Design review of a minibinder against a biotin carboxyl carrier protein

The starting design was a 90-residue helical minibinder that lay against its target through its second and third helices. The target was the biotin carboxyl carrier protein subunit of acetyl-CoA carboxylase from Ferroacidibacillus organovorans, or possibly one domain of it. All structures and binding effects here were computed, not measured, and may be mistaken.

Target sequence: MQAFTAEMAGTLYQVLVTVGQTVSAGEDLYILESMKMEVPFSSPVAGRVATIHKNPGDFVNEGDPILTLEPLR

Starting binder sequence: SSLEEVLEIFEKFKEVIEEIEEEVEEDPEAETINEKIDEAMILYKELFDRADSPEAEEIFKEAMPIIKFLFTFRQLKKILAEQAAEAANQ

Predicted complex (target, then binder):
């Protein structure tokens, strides 16, 4: 399991993936609104979305879990 | 001019990126890499705040994929550190 945690405090603006979706390395996963900027975050690895912990509109602190990928086997 | 200021900030941003690349080659585990990523984010915000013309907006848009790459790299380091910890327990 590969946990993706918030890199900064902000509001979760958009989640670009759904549970069960296969993602490629470099694929955008979610967008935070932080300091009035929309900041996208990508996966460095391929995987399948196992869990999404937050919804659009939720506030997050740095380190809060956002989603989890599982390795492709 | 406003555009001159934006170009100067972008040059500083690129310098910080080069420093990150050099530090990663020397010691990819260095804690100062995270500090330099934070510095890059401050400069990125300065570009955002000054993106008030088509030309300035284009410079800001050129910086966005670089910031995305830095955070993607930081996330990769977290994943690799977790995998190393799991391997040490086997």
């Amino acid at each position: 399991m590969q946990a993706f945690t918030a890199e900064m405090a902000g509001t979760l603006y958009q989640v670009l993936v759904t549970v069960g979706q296969t993602v490629s390395a470099g694929e955008d996963l979610y967008i935070l609104e932080s300091m009035k900027m929309e900041v996208p975050f990508s996966s460095p690895v391929a995987g399948r979305v196992a869990t999404i912990h937050k919804n659009p509109g939720d506030f997050v602190n740095e380190g809060d879990p956002i989603l989890t990928l599982e390795p492709l086997r | 001019s406003s555009l001159e200021e934006v170009l100067e900030i972008f040059e500083k941003f690129k310098e910080v990126i080069e420093e990150i690349e050099e530090e990663v080659e020397e010691d990819p585990e260095a804690e100062t890499i995270n500090e330099k990523i934070d510095e890059a984010m401050i400069l990125y915000k300065e570009l955002f705040d000054r993106a008030d013309s088509p030309e300035a907006e284009e410079i800001f848009k050129e910086a966005m994929p670089i910031i995305k790459f830095l955070f993607t790299f930081r996330q990769l380091k977290k994943i690799l550190a977790e995998q190393a910890a799991e391997a040490a327990n086997q």

Binder helix 2 covered target Met8, Met35, Lys36 and Met37. Along helix 3, Met64 rested on target Pro40, Phe71 sat among Glu7, Met8, Val39 and Phe41, and Thr72, Gln75 and Leu76 surrounded Pro44. Binder Lys68 formed a salt bridge with target Asp28, as Arg74 and Lys78 did with Glu7. Each variant was compared with the template, the best design up to that point. Changed residues always belong to the binder.

1. By the model's reckoning, the Val24Thr and Tyr44Leu variant was a stronger binder than the starting design. Position 24, in helix 1, stayed clear of the target, and the smaller Leu44 gave up the tyrosine's contact with target Met37. Binder Phe48 gained target Met8 and Met35, and binder Lys45 paired with Glu62, while binder Met41 lost its methionine contacts. The benefit may have come from helix 2 resettling. This variant became the template.

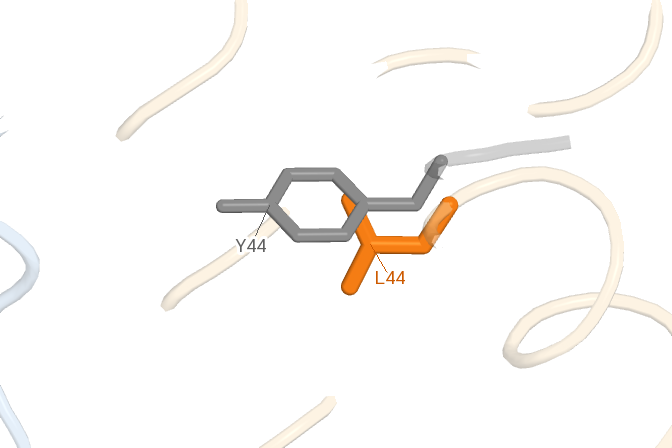
Tyr44Leu, with the old binder laid onto the new pose and no target residue near enough to draw; close-ups show old side chains gray, new ones orange and target residues blue. Here and below, any dashes link polar atoms that lie close in one sampled model; the discussion ignores those that don't recur across predictions.

2. Lys68Arg with Thr72Ser was expected to leave affinity intact. Arginine kept the salt bridge to target Asp28 and traded a hydrogen bond to Ser42 for contact with Pro40, while Ser72 only grazed Pro44. Keeping the positive charge probably made the exchange at 68 tolerable. The template stayed.

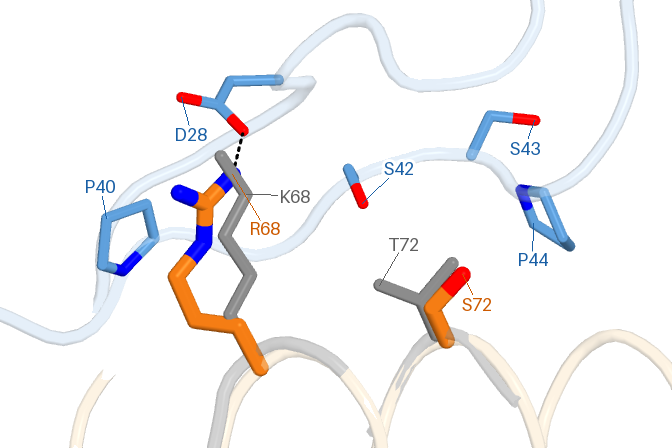
Lys68Arg and Thr72Ser with target Asp28, Pro40, Ser42, Ser43 and Pro44.

3. With Met64Lys and Ile79Thr, the binder was predicted to bind far more loosely. Lys64 hydrogen-bonded to the backbone of target Glu38 but left Val39, and Thr79 hydrogen-bonded to Gln2 but left Val45. Binder Lys68 also lost its bond to Ser42. The new polar contacts apparently did not repay the lost hydrophobic ones.

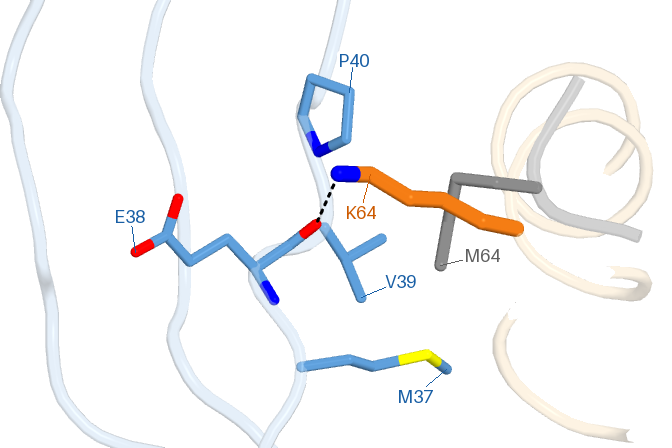
Met64Lys with target Met37, Glu38, Val39 and Pro40.

4. The computed affinity of the Lys68Asp and Gln75Gly variant decreased sharply. Asp68 still hydrogen-bonded to target Ser42, but set a negative charge beside Asp28 where a salt bridge had been. Gly75 lost the glutamine's bond to the Ala3 backbone and its contact with Phe4. Charge repulsion and the emptied space could both have contributed.

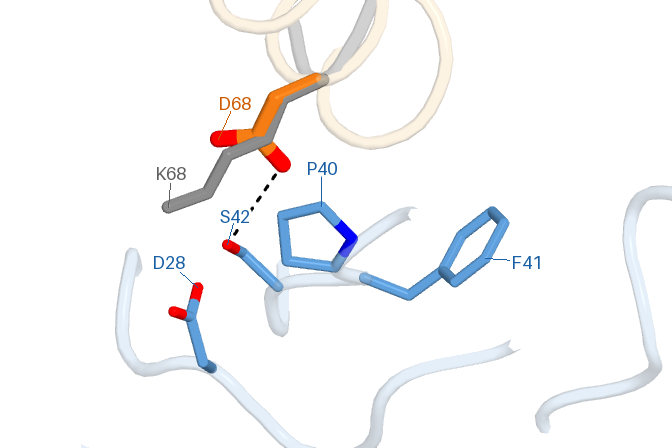
Lys68Asp with target Asp28, Pro40, Phe41 and Ser42.

5. The modelled grip of the Ala51Val and Phe71Val variant was looser than the template's. Position 51, in a loop, lost only a faint touch on target Met35. Val71 reached Glu7 but no longer Met8, Val39 or Phe41, and the binder shifted, pulling its Phe48 off Met8 and Met37. Valine was probably too short to replace the ring.

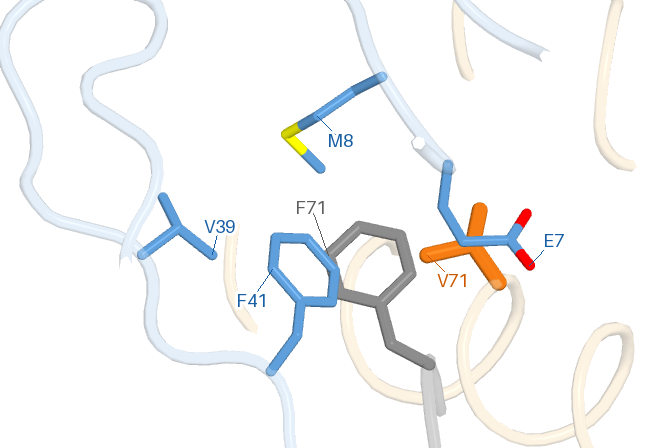
Phe71Val with target Glu7, Met8, Val39 and Phe41.

6. Predicted affinity after Phe71Tyr, Leu76Tyr and Lys78Phe was greatly reduced, and the binder could not be placed reliably. In the template, Phe71 had filled a largely hydrophobic site, Leu76 had leaned on target Pro44, and Lys78 had only brushed Thr5 and Glu7. A buried hydroxyl at 71 or crowding at 76 might explain the result.

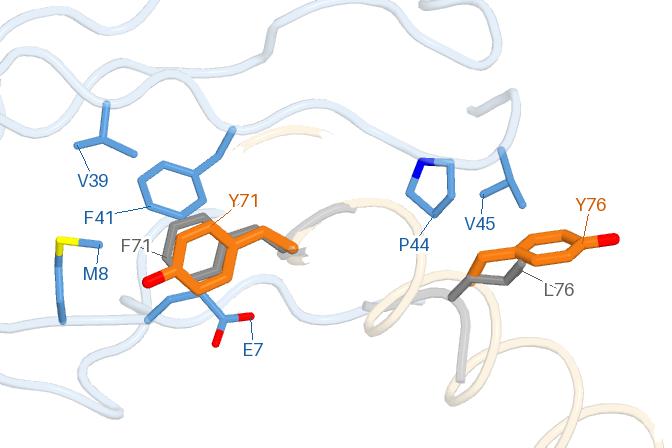
Phe71Tyr and Leu76Tyr with target Glu7, Met8, Val39, Phe41, Pro44 and Val45.

7. The model rated the Lys45Gly, Phe71Tyr and Thr72Lys variant a much weaker binder, with no dependable binding position. Glycine removed the side chain that had paired with target Glu62, and it also tends to destabilize helices. Lysine brought a charge to the position facing Pro44. Tyrosine at 71 was shared with the previous variant, which made it a suspect without isolating it.

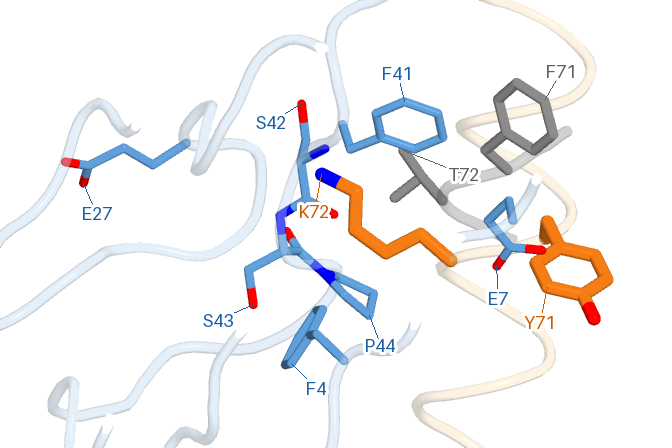
Phe71Tyr and Thr72Lys, laid onto the template's pose, with target Phe4, Glu7, Glu27, Phe41, Ser42, Ser43 and Pro44.

8. Lys68Asn with Ile79Leu was expected to lower affinity. Leu79 met target Gln2 and Val45 just as isoleucine had. Asn68 hydrogen-bonded to Ser42 and the Pro40 backbone, but could not form the salt bridge to Asp28. Alongside the arginine and aspartate variants, this suggested that charge mattered more at 68 than hydrogen bonding.

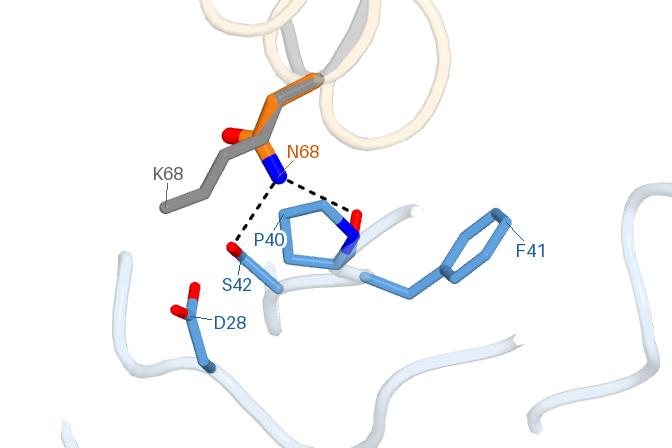
Lys68Asn with target Asp28, Pro40, Phe41 and Ser42.

9. Once Phe60Lys and Met64Tyr were introduced, the modelled binder held the target far more loosely. Lys60 still touched target Met37, though with a charged side chain in place of a hydrophobic ring. Tyr64 left Val39 and Pro40 for Met37, and binder Lys68 lost its bond to Ser42. The rigid tyrosine seemed unable to lie where methionine had.

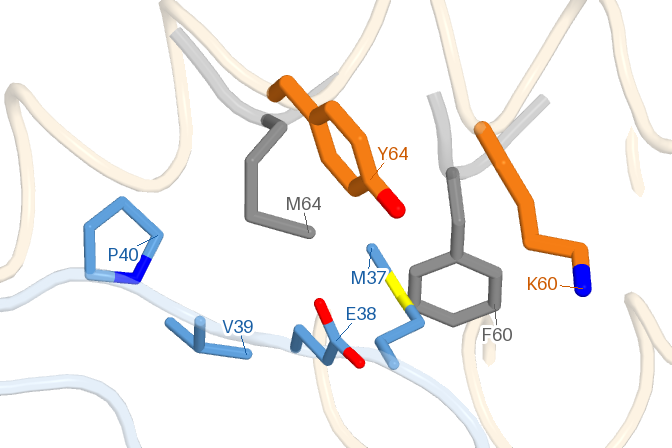
Met64Tyr and Phe60Lys with target Met37, Glu38, Val39 and Pro40.

10. The predicted affinity of the Met41Ile, Lys45Arg and Phe48Leu variant fell steeply, and its placement was uncertain. Met41 had scarcely reached the target, and arginine preserved the charge that had faced target Glu62. Phe48, however, had spanned Met8, Met35, Met37 and Val39, so losing its broad ring was the likeliest cause among these helix 2 changes.

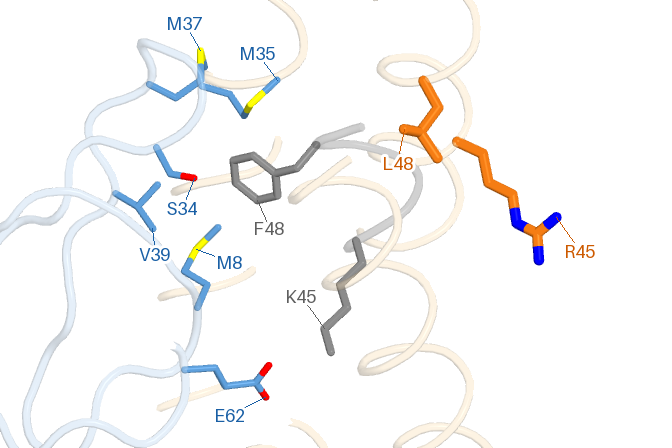
Phe48Leu and Lys45Arg, laid onto the template's pose, with target Met8, Ser34, Met35, Met37, Val39 and Glu62.

11. The Thr72Trp and Lys78Ile variant had a looser computed grip than the template. Trp72 lay against target Ser42 as well as Pro44, while Ile78 lost the lysine's marginal contacts. Binder Lys68 lost its hydrogen bond to Ser42, and binder Gln75 its bond to the Ala3 backbone. The bulky indole may have disturbed its neighbors on the helix.

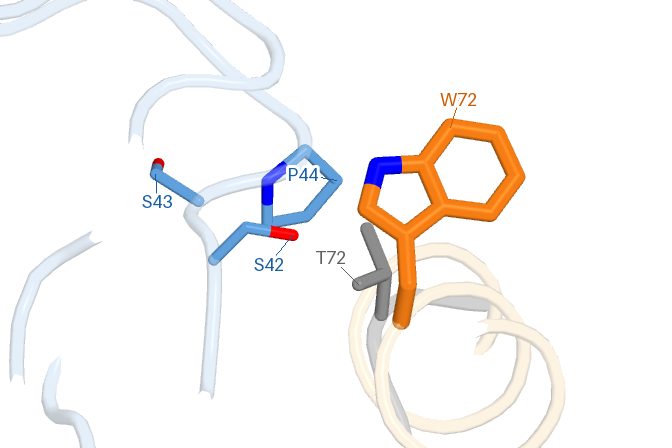
Thr72Trp with target Ser42, Ser43 and Pro44.

12. After Met64Tyr and Arg74Val, predicted affinity was much reduced, and no trustworthy complex emerged. Tyrosine again replaced the methionine lying on target Val39 and Pro40, and valine removed the salt bridge to Glu7. Because Tyr64 had already appeared in a poor variant, the value of Arg74 remained unclear.

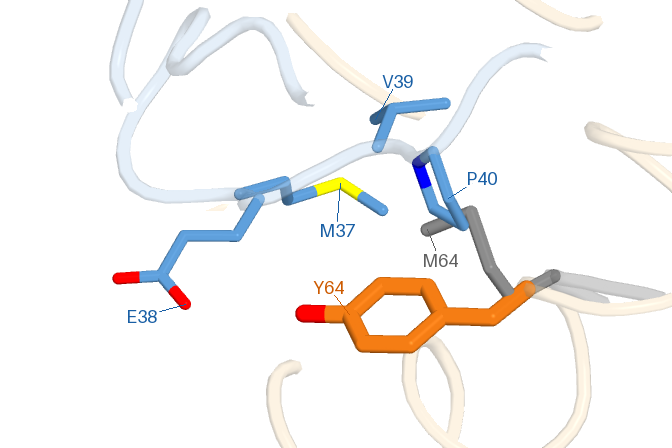
Met64Tyr with target Met37, Glu38, Val39 and Pro40.

13. By the model's estimate, the Gln75Met and Ile79Phe variant was a stronger binder than the template. Met75 gave up the hydrogen bond to target Ala3 but kept Phe4 and Pro44 and added Glu7. Phe79 extended beyond Gln2 and Val45 to Ala3, Phe4 and Pro44. Elsewhere, binder Arg74 replaced Lys45 as the partner of target Glu62. Fuller hydrophobic coverage around Phe4 and Pro44 probably outweighed the lost hydrogen bond, and both changes entered the template.

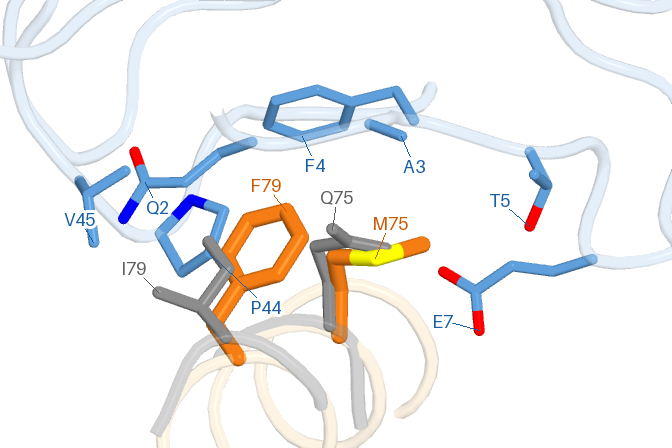
Ile79Phe and Gln75Met with target Gln2, Ala3, Phe4, Thr5, Glu7, Pro44 and Val45.

14. Phe71Tyr with Phe79Trp was expected to lower affinity severely, and the model found no convincing placement. Both changes enlarged rings that had been closely engaged, one beside target Met8 and Phe41, the other beside Phe4 and Val45. Every variant carrying Tyr71 had fared this way, so tryptophan at 79 could not be judged separately.

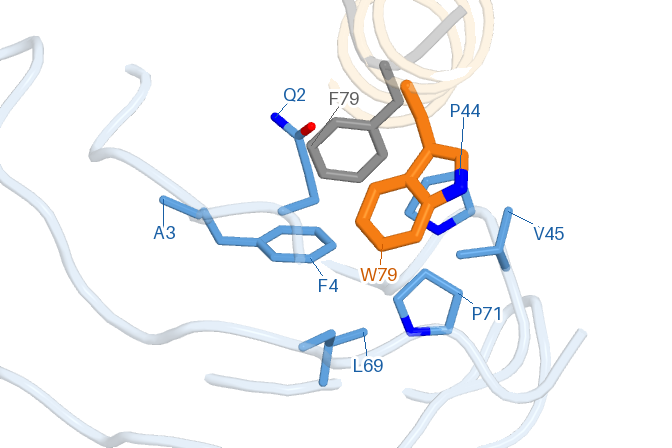
Phe79Trp with target Gln2, Ala3, Phe4, Pro44, Val45, Leu69 and Pro71.

15. With Phe48Pro, Phe60Ile and Gln83Ile, the binder was predicted to attach far more loosely. Ile60 kept contact with target Met37, and position 83 lost only a slight touch on Gln2. Pro48 lost all the ring's contacts with Met8, Met35, Met37 and Val39, and proline may also have distorted helix 2.

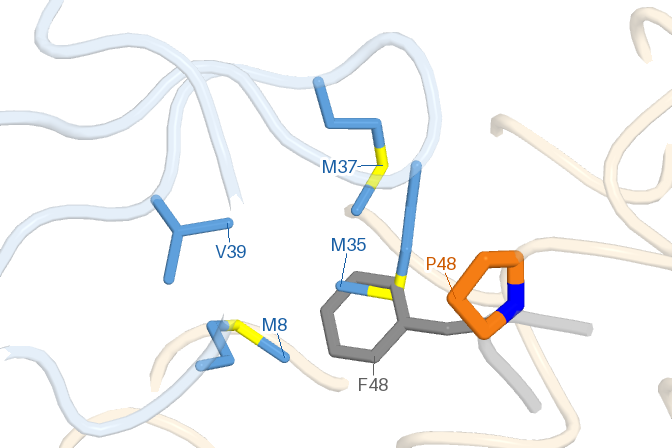
Phe48Pro with target Met8, Met35, Met37 and Val39.

16. The modelled affinity of the Phe48Gln, Phe71Arg and Leu76Met variant dropped greatly, leaving its position on the target unresolved. Methionine was a mild change beside target Pro44. Glutamine and arginine, by contrast, put polar groups in place of both rings that had flanked target Met8 and Val39, which probably undid the hydrophobic center of the interface.

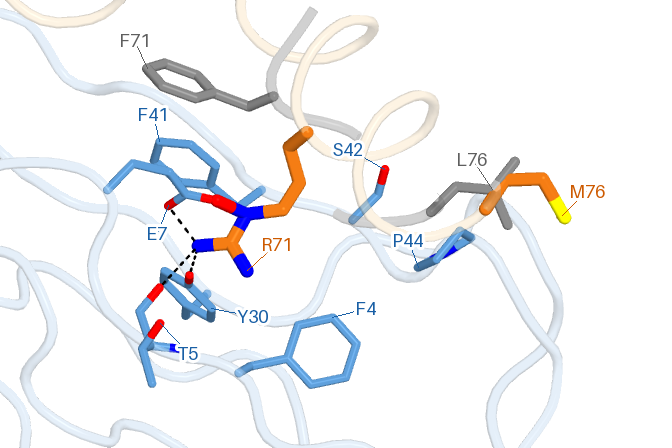
Phe71Arg and Leu76Met with target Phe4, Thr5, Glu7, Tyr30, Phe41, Ser42 and Pro44.

17. The predicted grip of the Glu4Arg, Glu26Arg and Ile67Leu variant was tighter than before. Neither helix 1 arginine engaged the target, and Leu67 only skimmed target Val39, as isoleucine had. Binder Asn34, Met41 and Leu44 gained target Glu62, Met8 and Met37 respectively, while binder Phe48 and Phe71 each lost some contact. These shifts did not clearly explain the gain, though a less negative binder might suit this acidic target. All three changes were carried forward.

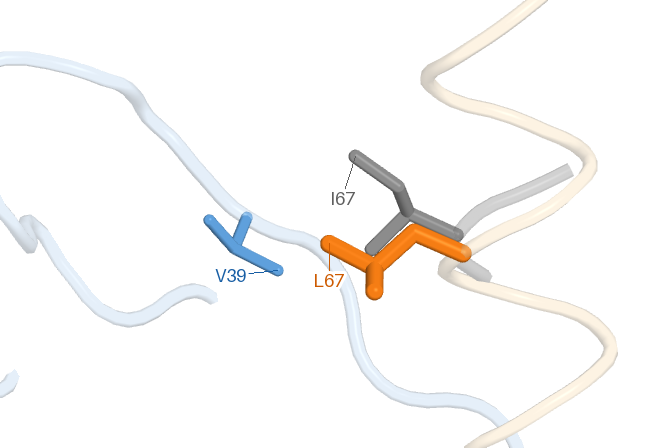
Ile67Leu with target Val39.

18. Computed affinity after Lys45Ile and Met64Leu was much reduced. Ile45 touched target Met35 as lysine had, Leu64 met Val39 instead of Pro40, and binder Asn34 came away from Glu62. These differences seemed small for so large an effect, although the branched leucine may have fitted less well than flexible methionine.

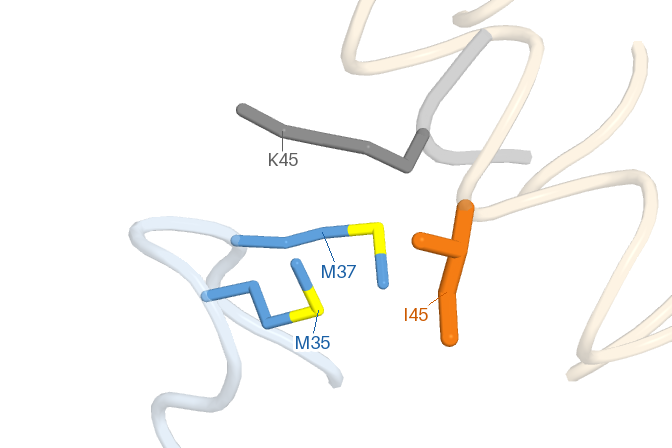
Lys45Ile with target Met35 and Met37.

19. In the model, the Ile42Val and Leu76Gly variant was a far weaker binder than the template. Position 42 lost only a glancing contact with target Met35. Gly76 hardly reached Pro44, which leucine had covered, and the missing side chain and a less stable helix 3 were plausible causes.

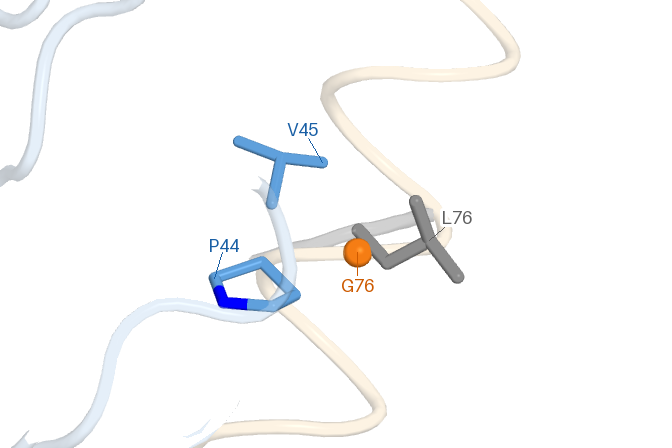
Leu76Gly with target Pro44 and Val45.

The best design was therefore variant 17, which carried Glu4Arg, Val24Thr, Glu26Arg, Tyr44Leu, Ile67Leu, Gln75Met and Ile79Phe. It was predicted to bind far better than the starting design, and its interface was modelled with confidence.

Final binder sequence: SSLREVLEIFEKFKEVIEEIEEETERDPEAETINEKIDEAMILLKELFDRADSPEAEEIFKEAMPILKFLFTFRMLKKFLAEQAAEAANQ

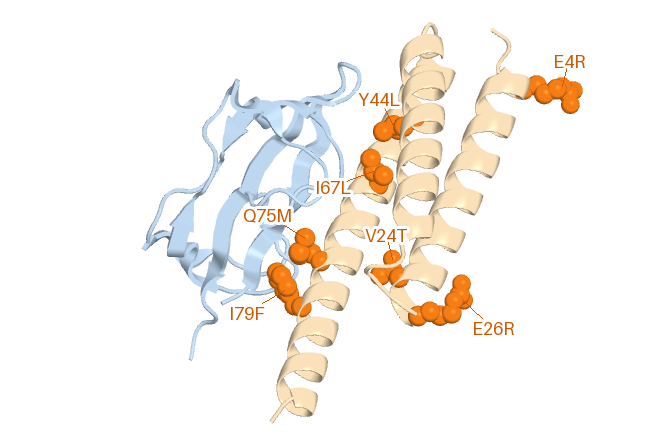
The whole final complex, with the target pale blue, the binder pale orange and side chains that differ from the start as orange spheres.

Since changes were always tested in groups, the preferences at single positions remained inferences. The predictions favored a hydrophobic interface carried by helix 3 and supported by helix 2. Phenylalanine suited binder position 71, against target Met8 and Phe41, and position 48, against Met37. Methionine suited position 64, over Pro40. Every variant that replaced any of these was predicted to bind worse, even when the replacement was as similar as tyrosine at 71 or leucine at 64. Around target Phe4, Pro44 and Val45, the favored set was Met75, Leu76 and Phe79, with a small residue at 72.

At the edges, the predictions favored lysine or arginine at binder position 68, opposite target Asp28. The best design also kept Arg74 and Lys78 opposite Glu7 and Lys45 beside Met35, with less evidence for each. The predictions weighed against a negative charge near Asp28, glycine or proline in the contacting helices, bulk at 72, and polar side chains on the hydrophobic patches, even where they made new hydrogen bonds.